Scientist: The target is an SMI1/KNR4 family protein from Planctomycetales: MSITDWYIAQFRDTLGEPLRASDGIPDSENDDQLGSRRIPTALRDYYRVAGNHWLNTNHNHLRPLSALETVDGYTIFMDENQVIVQWALRNSDREQDDPIVYQGQLTNSTHEWHPERYSFSRFIIAMWRWTLTGEDPE

The starting nanobody, numbered sequentially along its chain, is: QVQLVEYGGGSVQAGGYLRLSCVASGSISSYDVMGWYRQAPGKERELVASISSSGRTNYADSVKGRFTISRDNAKNTVYLQMNSLKPEDTAVYYCAAVILGFPPKYYWGQGTQVTVSS

Colleague: All the structures and outcomes here are computed predictions, untested by experiment.

Scientist: What does S50L/S52R in the binder's CDR2 do?

Colleague: Predicted affinity decreases. The serines only graze the target's I84 and Q105, whereas L50 and R52 pack against them. But the binder's V33 loses Q105, and its L47 loses V83 and I84, so the longer side chains may be displacing their neighbours. The starting design remains the parent.

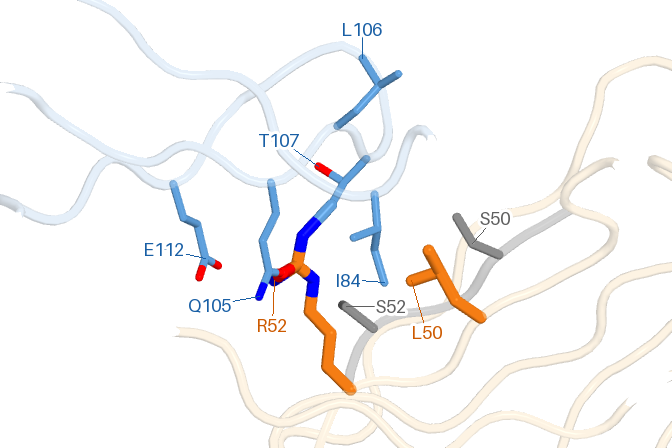
S50L/S52R near target I84 and Q105, with old side chains gray, new ones orange and target residues blue. The close-ups each come from a single predicted structure, whose polar contacts are dashed; some don't hold up in repeat predictions, and the text doesn't count them.

Scientist: And R56S/N58Y, further along CDR2?

Colleague: The modelled interface improves, and this variant becomes the parent. R56 lay against the target's T107 and H111, while S56 hydrogen-bonds to T107. Y58 keeps the asparagine's contact with T107 and adds L106, and the binder's T57 gains a backbone hydrogen bond to T107. A small polar residue and a broad ring seem to seat CDR2 on this target loop, though neither swap can be credited alone.

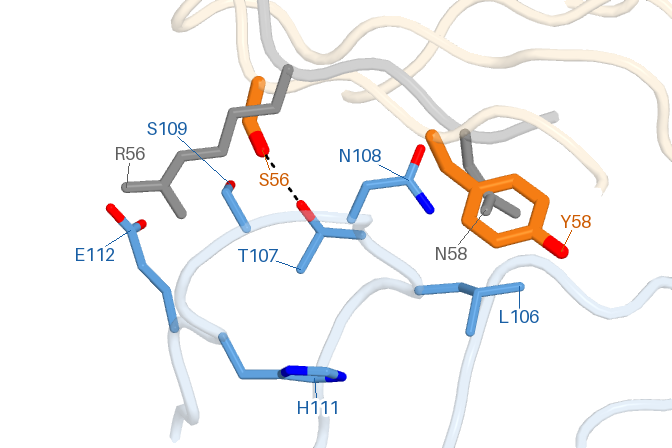
R56S/N58Y beside target L106, T107 and H111.

Scientist: What about P103F in CDR3?

Colleague: Computed binding goes down. The proline touches the target's W130 and P137, and phenylalanine adds M127, while the binder's K105 loses a salt bridge to target D136. The patch is hydrophobic, but a large, rigid ring may fit it awkwardly.

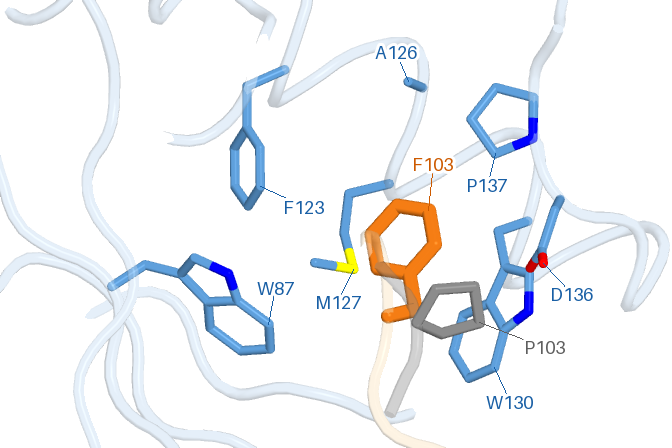
P103F among target M127, W130 and P137.

Scientist: Next door, how does F102S fare?

Colleague: Predicted affinity decreases. F102 nestles among the target's Y118, F123, A126, M127 and P137. Serine exchanges all that for hydrogen bonds to W87 and E116, which apparently cannot repay the loss of buried hydrophobic surface.

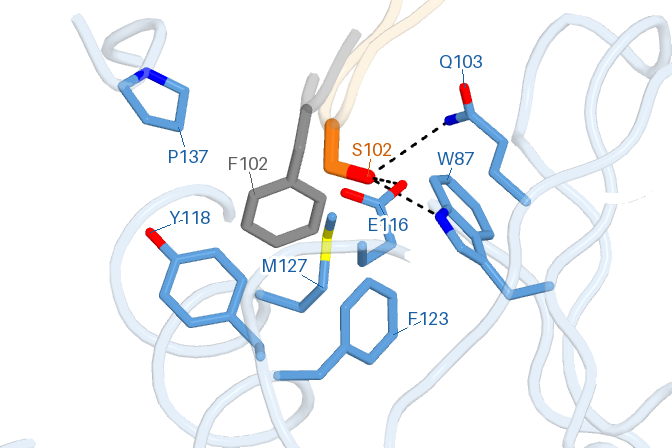
F102S with target W87, E116, Y118, F123 and M127.

Scientist: What happens with P103I?

Colleague: Computed binding goes up, so this is the new parent, carrying R56S/N58Y/P103I. Isoleucine keeps the target's W130 and trades P137 for M127, and the binder's Y58 picks up target N108. Phenylalanine also reached M127 and also lost the K105 salt bridge, so those changes don't explain the difference. The more compact, branched shape may simply fit better.

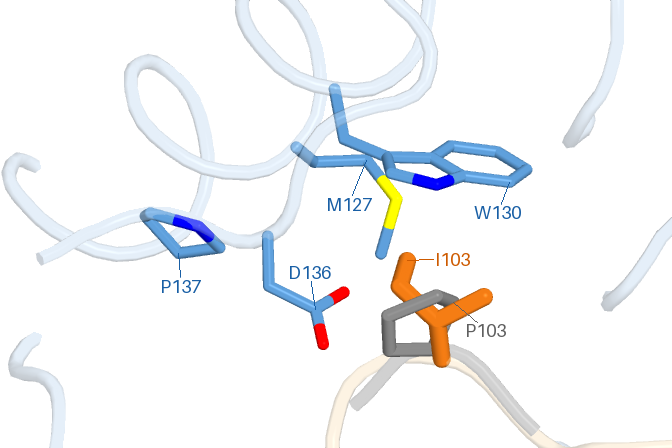
P103I beside target M127, W130 and P137.

Scientist: Back in CDR2, what does Y58R give?

Colleague: The modelled interface deteriorates. Arginine still lies on the target's L106 and T107 and hydrogen-bonds to the V83 backbone, but it loses N108. The binder's S56 and T57 also lose their hydrogen bonds to T107, suggesting that the tyrosine helps hold its neighbours in place.

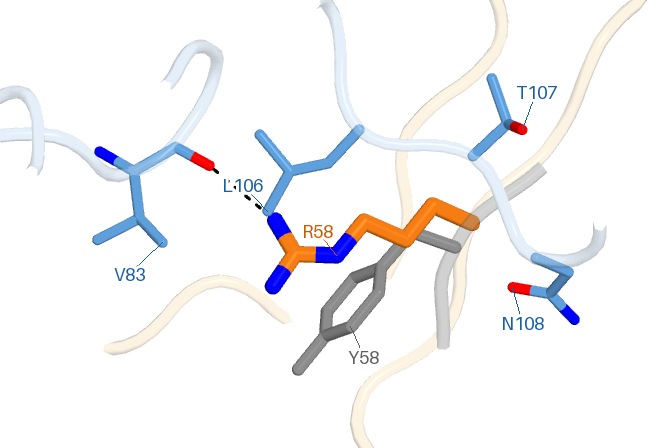
Y58R with target V83, L106, T107 and N108.

Scientist: How about S52H/G101N, spanning CDR2 and CDR3?

Colleague: Predicted affinity is essentially unchanged, and the parent stays. H52 packs on the target's Q105, which serine only brushed. N101 retains glycine's hydrogen bond to target Q103, understandably, since that bond comes from the binder's backbone.

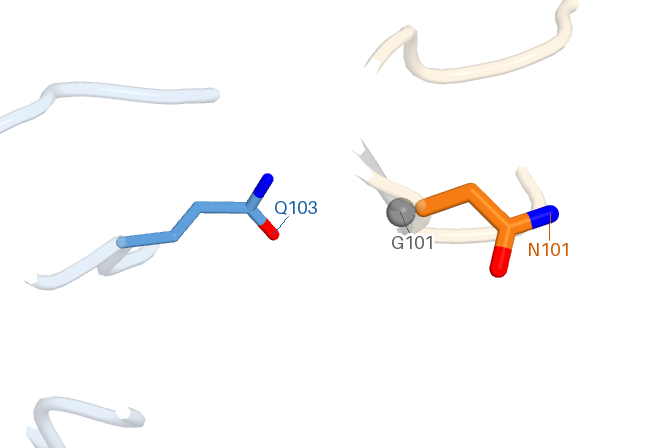
G101N next to target Q103.

Scientist: And Y106V, toward the end of CDR3?

Colleague: Computed binding goes down sharply. The tyrosine hydrogen-bonds to the target's E80 and packs against E80, Q82 and I84, whereas valine makes no lasting contact. It probably lacks the reach, and it has no hydroxyl to offer the carboxylate.

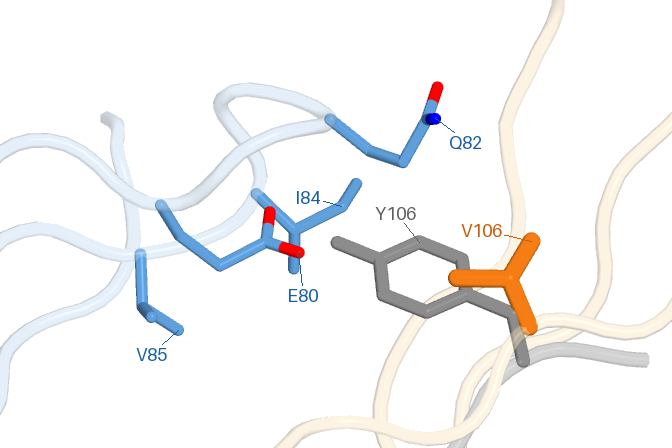
Y106V near target E80, Q82 and I84.

Scientist: What comes of L100R/Y106G, both in CDR3?

Colleague: There is a large decrease in predicted affinity. L100 only skims the target's V85, Q103 and Q105, and arginine settles against Q103. Glycine, however, gives up the tyrosine's hold on E80 and I84 and scarcely meets Q82. Given Y106V, the missing ring is the likelier cause, though the swaps aren't separated.

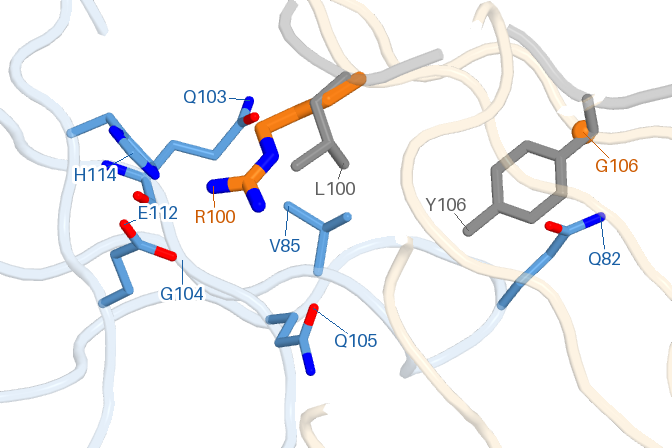
L100R/Y106G with target Q82, V85, Q103 and Q105.

Scientist: What about Y58S/Y59Q in CDR2?

Colleague: The modelled interface deteriorates badly. S58 hydrogen-bonds to the backbone of target L106 but loses the ring's packing across L106, T107 and N108. Y59's backbone bond to N108 dwindles to a faint contact with glutamine. The binder's S56 and T57 lose their hydrogen bonds to this loop too, so the whole segment appears to loosen.

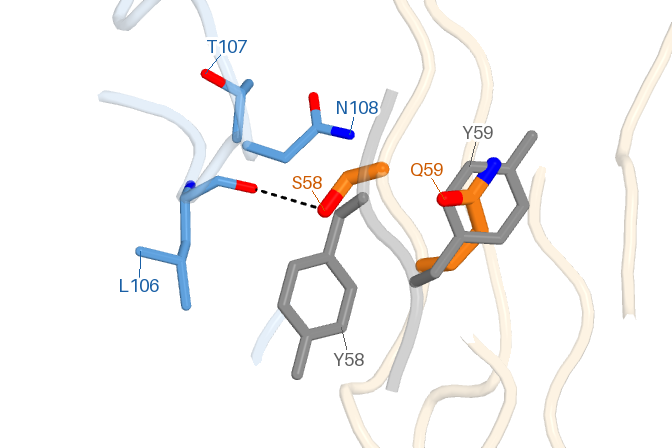
Y58S/Y59Q along target L106, T107 and N108.

Scientist: And S50E by itself?

Colleague: Computed binding goes down a long way. Serine lightly touches the target's I84 and L106, while glutamate presses on I84. The binder's L47 loses I84, and its S56 and T57 lose their bonds to T107. Burying a charge against a hydrophobic residue is probably costly, and since the variant with leucine here also lost ground, size may matter as well.

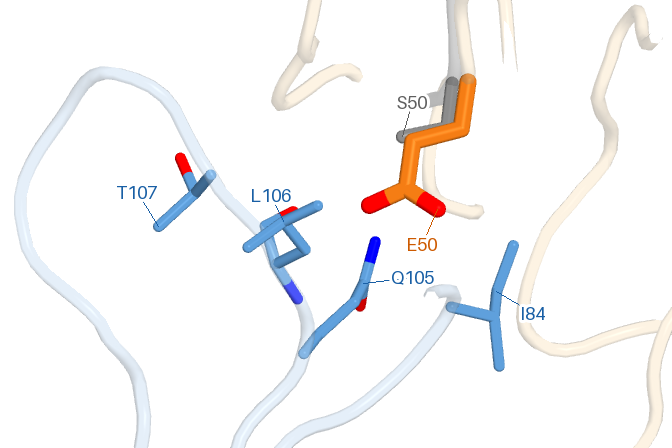
S50E near target I84, L106 and T107.

Scientist: How does Y58L/Y106G turn out?

Colleague: Predicted affinity decreases steeply. No reliable binding arrangement emerges, so I can't describe new contacts. The swaps remove the rings that rest on the target's L106 to N108 and on its E80, Q82 and I84, plausibly weakening two anchors at once.

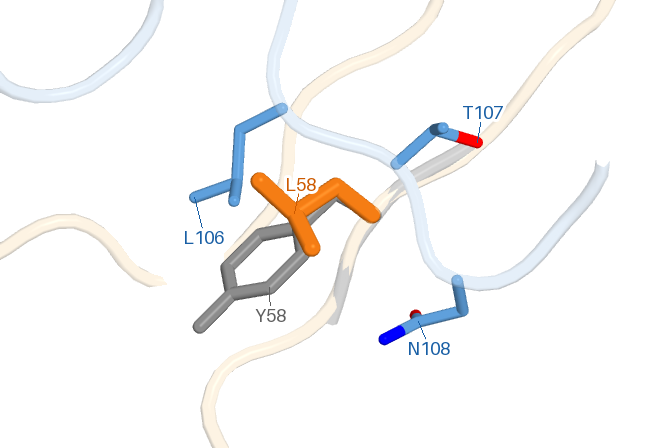
Y58L, with the variant overlaid on the parent's pose, beside target L106, T107 and N108.

Scientist: What does T57V/Y59F do in CDR2?

Colleague: The modelled interface holds about level, so the parent is kept. Position 57 retains its hydrogen bonds to the target's T107 and N108, and position 59 its bond to N108, although the binder's Y58 slips off N108. These bonds use the binder's backbone, which likely explains why both hydroxyls are dispensable.

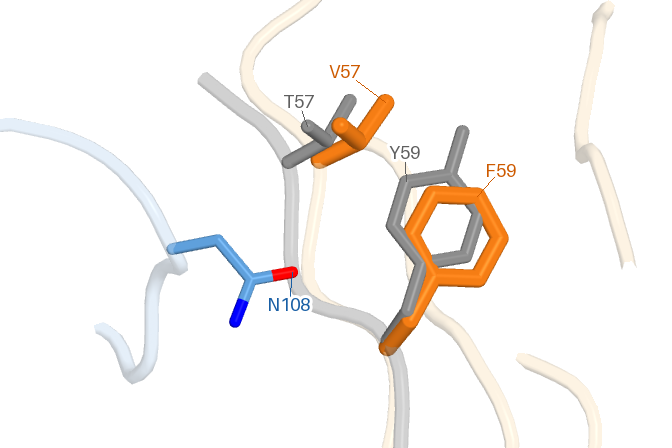
T57V/Y59F next to target N108.

Scientist: And S50D/F102Q, across CDR2 and CDR3?

Colleague: Computed binding goes down heavily, and the complex can't be placed with confidence. Aspartate brings a charge to a position that bordered the target's I84, and glutamine replaces the ring that sat among Y118, F123 and M127. Both echo unfavorable single swaps, S50E and F102S, so either could contribute.

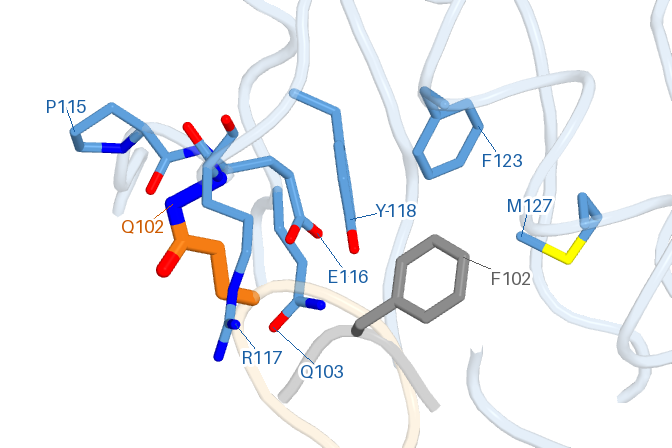
F102Q with target E116, Y118, F123 and M127.

Scientist: What about F102L/I103K in CDR3?

Colleague: Predicted affinity stays about the same, and the parent stands. Leucine keeps most of the phenylalanine's partners, exchanging the target's M127 for W130, to which its backbone also hydrogen-bonds. K103 leaves M127, lies along W130 and P137, hydrogen-bonds to the G134 backbone and forms a salt bridge with D136, as does the binder's K105. Leucine seems to preserve the hydrophobic contact, while lysine's carbon chain can pack as its tip reaches an acid. The swaps could also be offsetting each other.

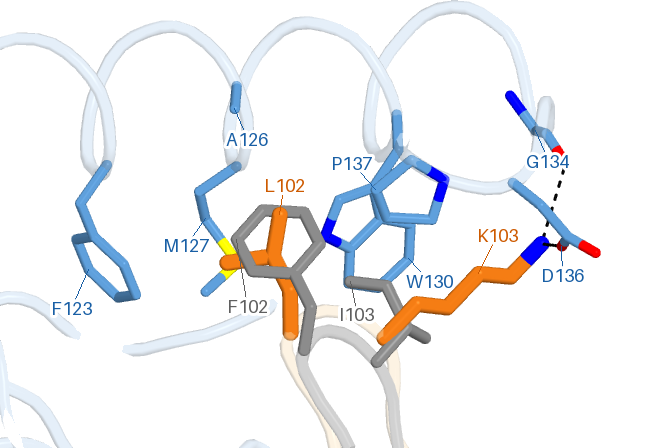
F102L/I103K among target F123, M127, W130, D136 and P137.

Scientist: How does Y58L/I103M do?

Colleague: The modelled interface deteriorates. Methionine keeps isoleucine's partners, the target's M127 and W130, and adds N60 and W87. Leucine keeps L106 and T107 but not N108, and the binder's S56 and T57 lose their hydrogen bonds to T107. That resembles Y58R and points toward position 58, though methionine's share is unknown.

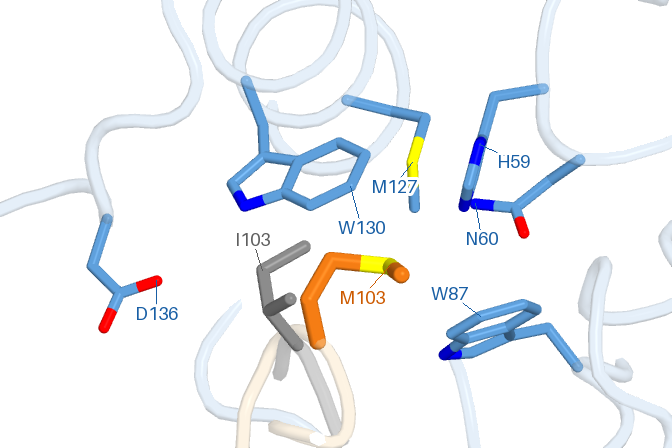
I103M with target N60, W87, M127 and W130.

Scientist: And S56R/T57I in CDR2?

Colleague: Computed binding hardly moves, leaving the parent in place. Arginine gives up serine's bond to the target's T107 for hydrogen bonds to S109 and the T110 backbone, plus a salt bridge with E112. I57 keeps threonine's backbone bonds, while the binder's Y58 loses target N108. With arginine tolerated again, the earlier gain from R56S/N58Y may owe more to the tyrosine.

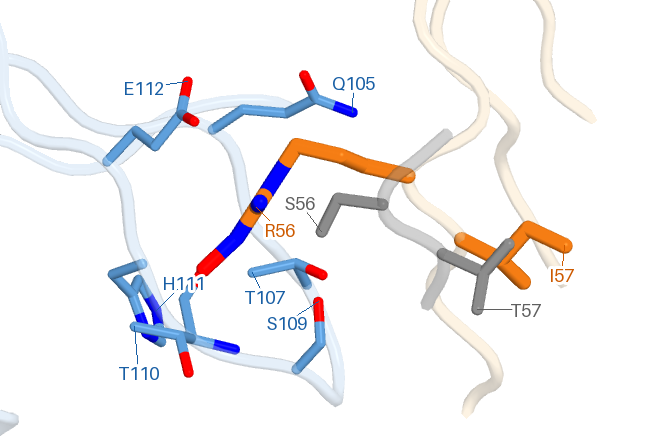
S56R/T57I near target T107, S109, T110 and E112.

Scientist: What happens with V33W/I103V, in CDR1 and CDR3?

Colleague: Predicted affinity decreases. Tryptophan keeps valine's packing on the target's I84 and Q105, adds a hydrogen bond to Q105 and reaches T107. V103 still meets M127 and W130 and adds W87. Meanwhile the binder's S56 and T57 lose their bonds to T107, and its Y58 loses N108. The bulky indole may crowd CDR2, but its effect isn't isolated.

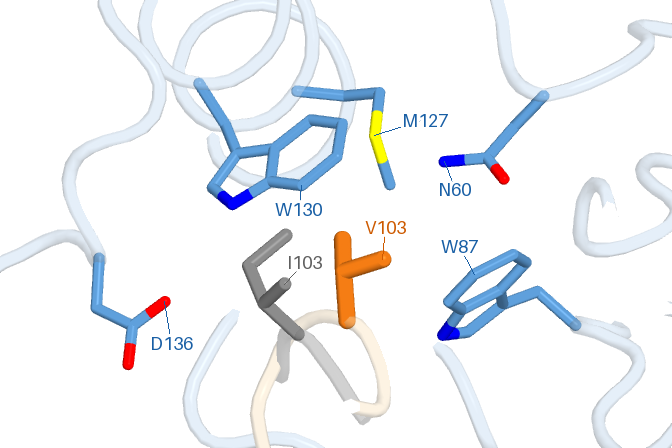
I103V with target W87, M127 and W130.

Scientist: Which design comes out best overall?

Colleague: The one carrying R56S/N58Y/P103I. Its modelled interface is confidently placed and improves greatly on the start. Its sequence is: QVQLVEYGGGSVQAGGYLRLSCVASGSISSYDVMGWYRQAPGKERELVASISSSGSTYYADSVKGRFTISRDNAKNTVYLQMNSLKPEDTAVYYCAAVILGFIPKYYWGQGTQVTVSS

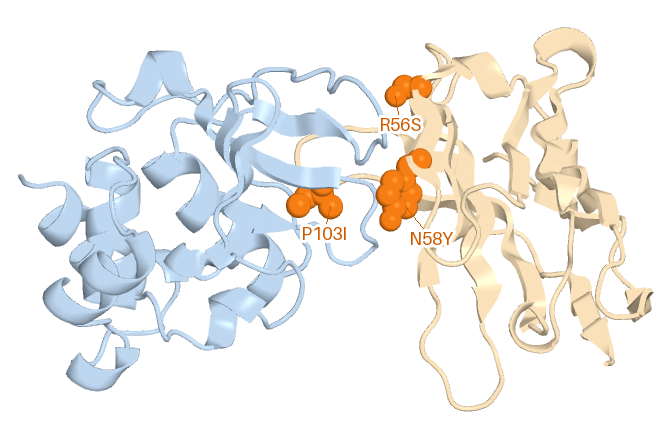
The final complex, with the target pale blue, the binder pale orange and the side chains at R56S/N58Y/P103I as orange spheres.

Scientist: So what does this target want from a binder?

Colleague: The predictions favor three anchors. One is tyrosine at binder position 58, lying across the target's L106 to N108 and supported by backbone hydrogen bonds from positions 57 and 59. Another is a hydrophobic pair in CDR3, with F102 against the target's Y118, F123, A126, M127 and P137, and I103 against M127 and W130. Leucine with lysine is a comparable pair there. The third is the binder's Y106, whose ring and hydroxyl engage the target around E80, Q82 and I84.

Binder positions 56, 57, 59 and 101 accept some variety in the models, and serine suits position 50. The predictions argue against an acid at 50, a small polar residue at 102, phenylalanine at 103 and replacing the tyrosine at 58 or 106. They also suggest caution with bulk at 33 or 50, where new contacts come with the loss of neighbouring ones, such as CDR2's hydrogen bonds to the target's T107.